User: The target is a thiamine phosphate synthase/TenI domain-containing protein.

Target sequence: MEPLLPANAPVLRALELPPVYGITMAEDVGEDIFVEQARIAMDRGLRLVQLREKSFSAEGISRFAARIRDLARARGARVLLNGEAETARALGCDGVHWTAARLLAAQTRPRDILCAASCHDKMDLARAAALGLDFAVLGPVKATPSHPAMRPLGWEAFAGLARASPLPIYALGGLTAGDVDDAIDHGAHGVALRRGAWVQ

Starting minibinder: SEEERDALLEIEAKEPLAQFQAKLAGLQKDLVEAKADLKALKGTAAEVENIEFFISYAKDNISELKEIIKGAQERLREYQQ

All structures and mutation effects here are computed predictions, not measurements.

Binder F54, on helix 2, rests against target M150. I need a binder at least as good as the starting one. Does F54M clear that bar?

Expert: No, it is predicted to fall short. M54 only grazes target P140, and the M150 contact is gone. A flexible chain probably fills this nonpolar spot less well than a ring.

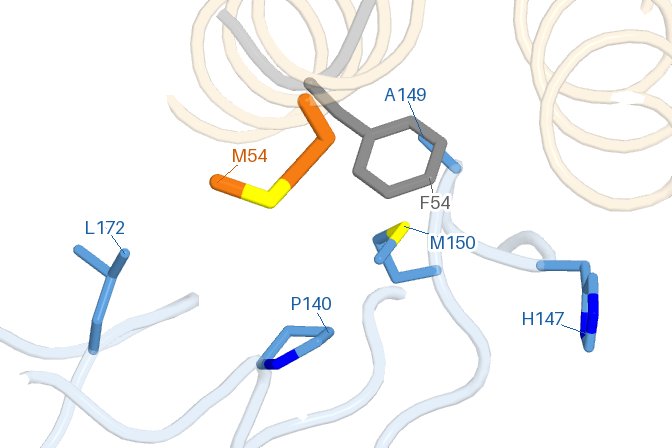
F54M, with the old side chain gray, the new one orange, and target residues including P140 and M150 blue. These views use one predicted model apiece and draw its polar contacts as dashes; the description keeps to bonds found in a majority of the models.

User: Were that same ring beside target M150 replaced through F54T, how would the binder fare?

Expert: Likely far worse. The mutant has no reliable placement on the target, so its contacts are unknown. Threonine may be too small and polar, and it favors helices less.

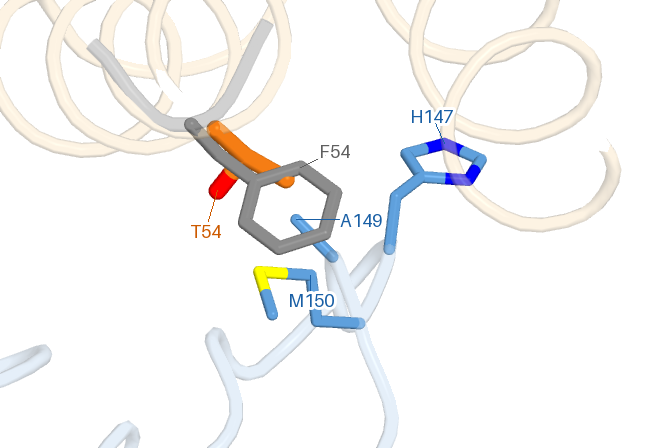
F54T with target H147, A149 and M150.

User: Binder F20, on helix 1, lies against target L104. Tell me whether F20N leaves binding better or worse.

Expert: Far worse, by prediction, and no dependable bound arrangement emerges. A small polar amide is presumably a poor partner for leucine.

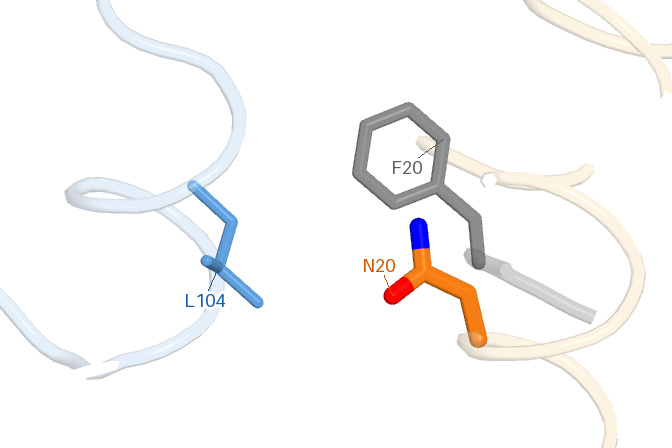
F20N with target L104.

User: Binder E64, on helix 2, touches and hydrogen-bonds to target T99. Assume E64Y is introduced. Is binding predicted to drop?

Expert: Yes, it is predicted to drop sharply. The complex is too uncertain to read, but bulky tyrosine may be unable to reproduce glutamate's polar contact.

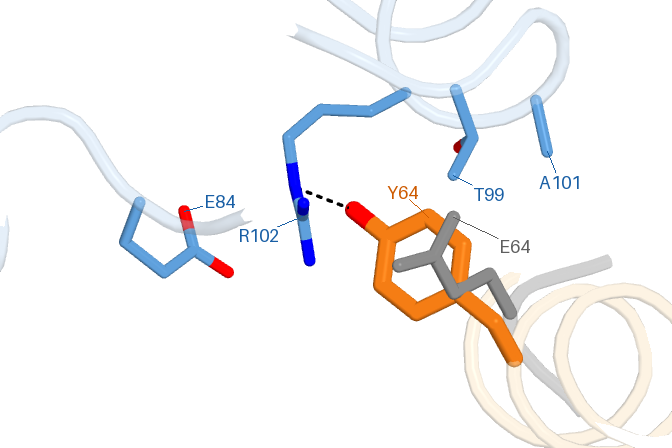
E64Y with target T99, A101 and R102.

User: Returning to binder F20 against target L104, does F20H improve or worsen binding?

Expert: It is expected to worsen it. H20 just brushes L104, and binder K23 and E64 lose their packing against target M123 and T99, respectively. The smaller, more polar ring probably covers leucine poorly.

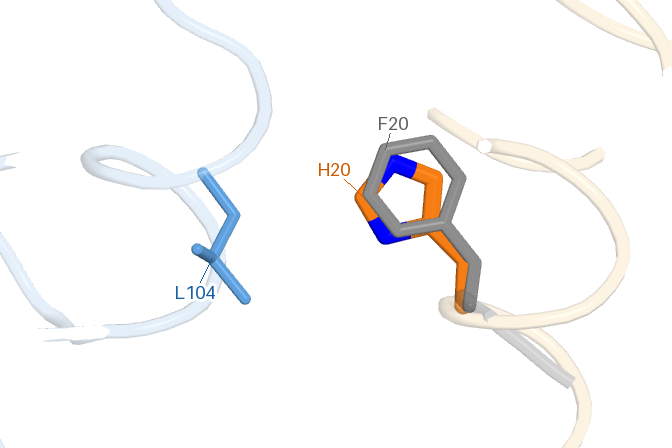
F20H with target L104.

User: Binder Y57, on helix 2, sits against target S118 and H120, hydrogen-bonding to the latter. Does Y57E at least match the starting design?

Expert: Yes, and it is predicted to surpass it, so this mutant becomes the working design. E57 only skims target R52, S118 and H120, while binder F53 gains contact with target L172. A smaller, acidic residue may suit the neighborhood of R52, though such light contacts hardly explain the gain.

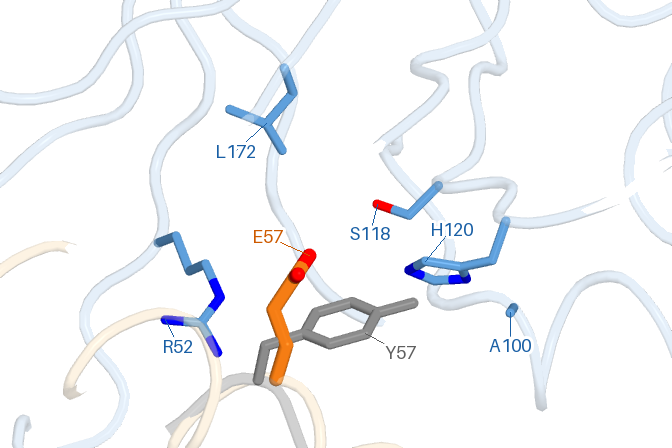
Y57E with target R52, S118, H120 and L172.

User: Binder K23, on helix 1, touches target L104 and forms salt bridges with target D121 and D124. How would K23W fare?

Expert: Likely on par with the working design, which keeps K23. W23 lies across target A100, A101 and L104, so nonpolar contact may offset the lost charge pairs.

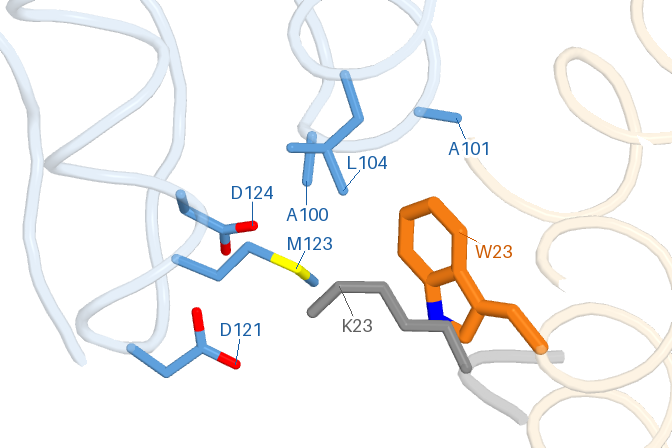
K23W with target A100, A101, L104, D121 and D124.

User: Binder D37, on helix 1, leans on target H147. Tell me whether D37Q leaves binding better or worse.

Expert: Neither; predicted binding looks about equal, and D37 stays. Q37 keeps the contact and adds a hydrogen bond to H147, which perhaps only replaces one with water.

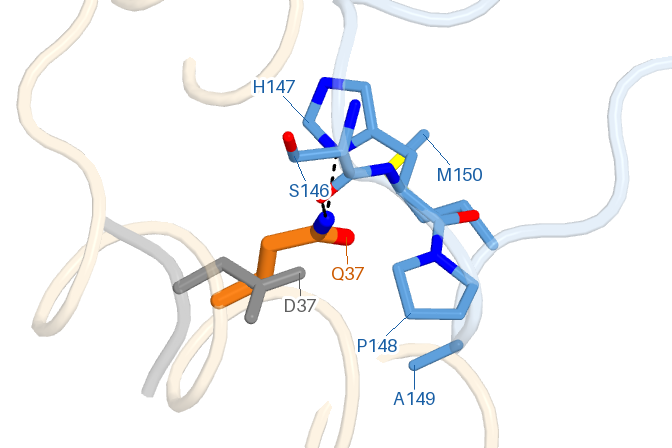
D37Q with target S146, H147 and A149.

User: Binder P16, on helix 1, has no consistent target contact. With P16R, is binding predicted to drop?

Expert: No, it is predicted to rise, and P16R joins Y57E in the working design. R16 hydrogen-bonds to the backbone of target L104, although it nears the positive target R127 and binder D30 loses its salt bridge to target R151. The new bond, the removal of a proline from a helix, or both may be responsible.

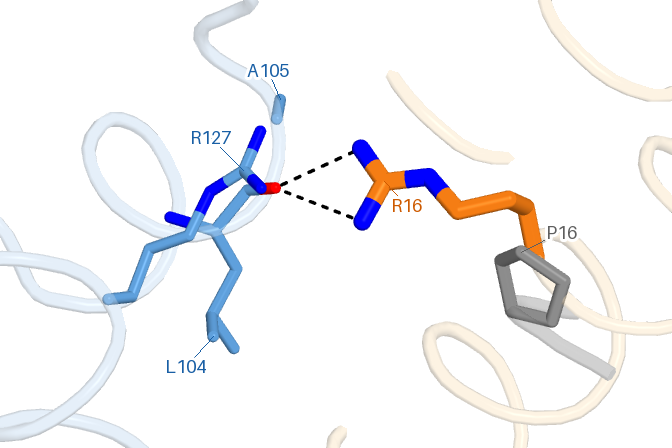
P16R with target L104, A105 and R127.

User: Binder L41, in a loop, grazes target S146. Can you tell me whether L41E improves or worsens binding?

Expert: It improves predicted binding and is carried forward. E41 has no lasting target contact, but the binder repositions. Binder R5 now hydrogen-bonds to target Q107 and binder L9 meets target A105, while binder R16 and F20 let go of target L104. The benefit may come from this new seating, though the contacts don't show why the mutation causes it.

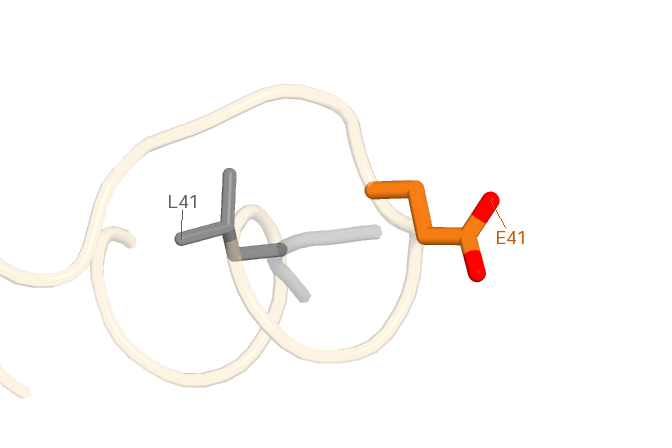
L41E, with the old binder overlaid on the new pose and no target residue near enough to draw.

User: Binder N61, on helix 2, hydrogen-bonds to the backbone of target A100 and A101. Is N61E at least as good as the working design?

Expert: Yes, it is predicted to match it, though N61 is retained. E61 keeps both bonds and nestles against target T99 and A100. Either side chain can probably offer an oxygen to these backbone groups.

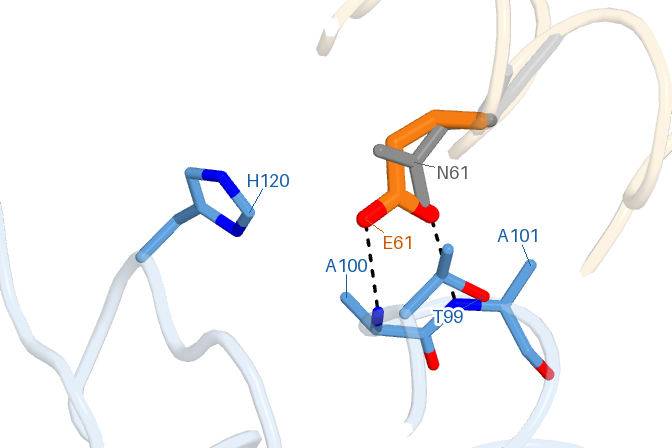
N61E with target T99, A100 and A101.

User: Binder R16 now hydrogen-bonds to target H120 and pairs with target D124. Were the binder to carry R16W, how would it fare?

Expert: Likely far worse than the working design. W16 scarcely reaches target L104 and R127, and the binder shifts, losing the contacts of R5 and L9 with target Q107 and A105. Tryptophan cannot form the salt bridge that may hold this seating.

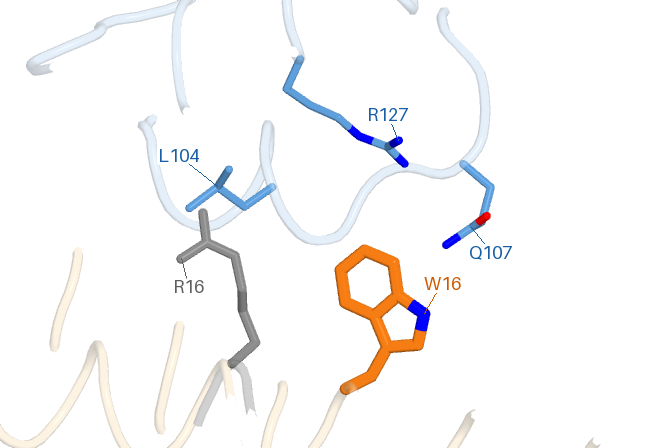
R16W with target L104, Q107 and R127, the old binder overlaid on the new pose.

User: Given those bonds to target H120 and D124, does R16K leave binding better or worse?

Expert: Neither; modelled binding is about equal, so R16 remains. K16 lacks the H120 bond but forms salt bridges with target D121 and D124. Set beside R16W, this suggests that positive charge matters more than arginine's exact shape.

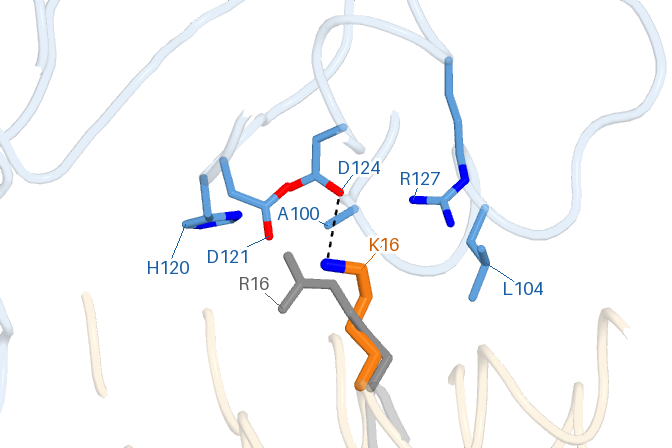
R16K with target H120, D121, D124 and R127.

User: Binder E49, on helix 2, lies against target R195 in a salt bridge. Assume E49T is introduced. Is binding predicted to drop?

Expert: No, it is predicted to stay level, and E49 is kept. T49 makes no stable target contact, and binder N50 loses its bond to the backbone of target K142. The salt bridge appears dispensable, perhaps because water competes for both charges.

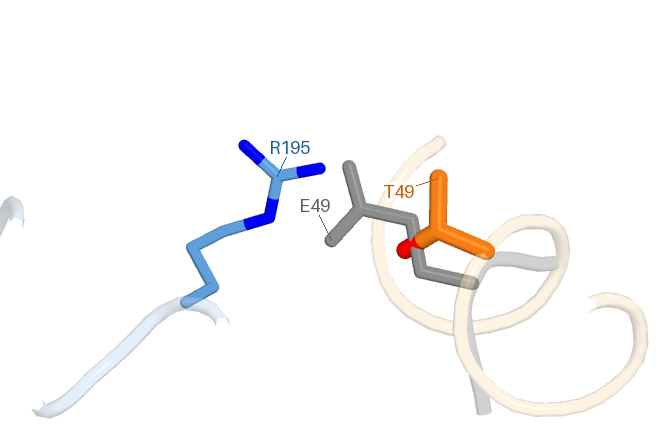
E49T with target R195.

User: Binder L27, on helix 1, presses against target A149 and M150. Does L27M improve or worsen binding?

Expert: It is predicted to worsen it. M27 meets target H120 instead, and the binder moves. Binder R16 turns to the backbone of target L104 and A105, while binder R5 and L9 lose target Q107 and A105. Branched leucine probably braces the seating better than flexible methionine.

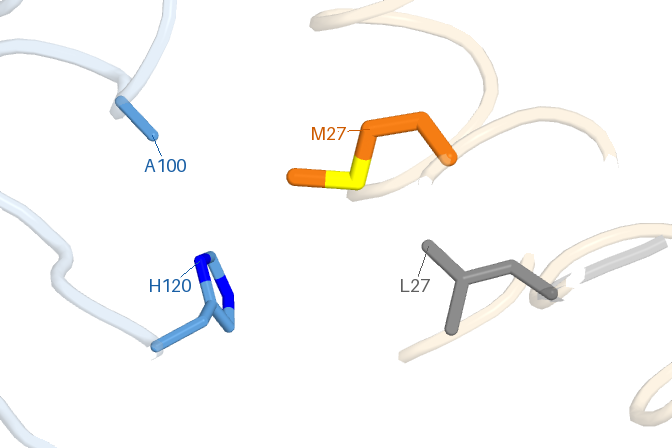
L27M with target A100 and H120, the old binder overlaid on the new pose.

User: Which design is best overall?

Expert: The one carrying Y57E, P16R and L41E. It is predicted to bind far better than the start, with a confidently modelled interface.

Final sequence: SEEERDALLEIEAKERLAQFQAKLAGLQKDLVEAKADLKAEKGTAAEVENIEFFISEAKDNISELKEIIKGAQERLREYQQ

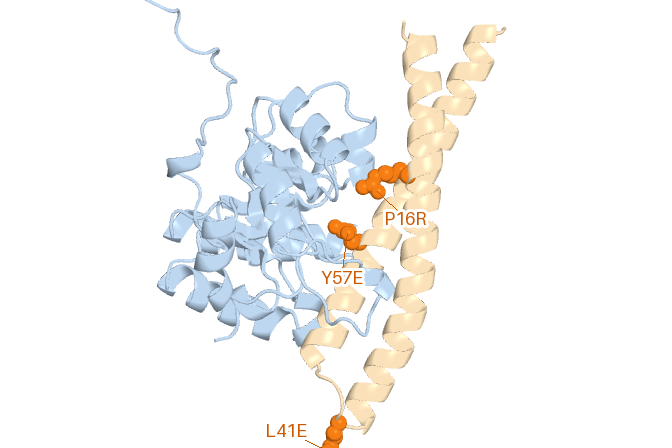
The final complex, with the target pale blue, the binder pale orange, and the side chains from P16R, L41E and Y57E as orange spheres.

User: What does this target want from a binder?

Expert: The predictions favor substantial nonpolar side chains at binder positions 20, 27 and 54. In the final complex, F20 meets target A100 and H120, L27 meets target A149 and M150, and F54 sits among target P140, M150, L172 and G173.

Among the binder's polar positions, they favor arginine or lysine at 16 facing target D124, glutamate over tyrosine at 57 beside target H120, and glutamate at 64 against target T99 and R102. Asparagine or glutamate at 61 can bond to the target backbone. Glutamate at 41 seems to help indirectly, through a seating that brings binder R5 and L9 onto the target. Binder positions 23, 37 and 49 each tolerate the one mutation tried.

The predictions argue against smaller or more polar replacements for F20 and F54, methionine at 27, and bulky aromatics in place of the charged residues at 16 and 64.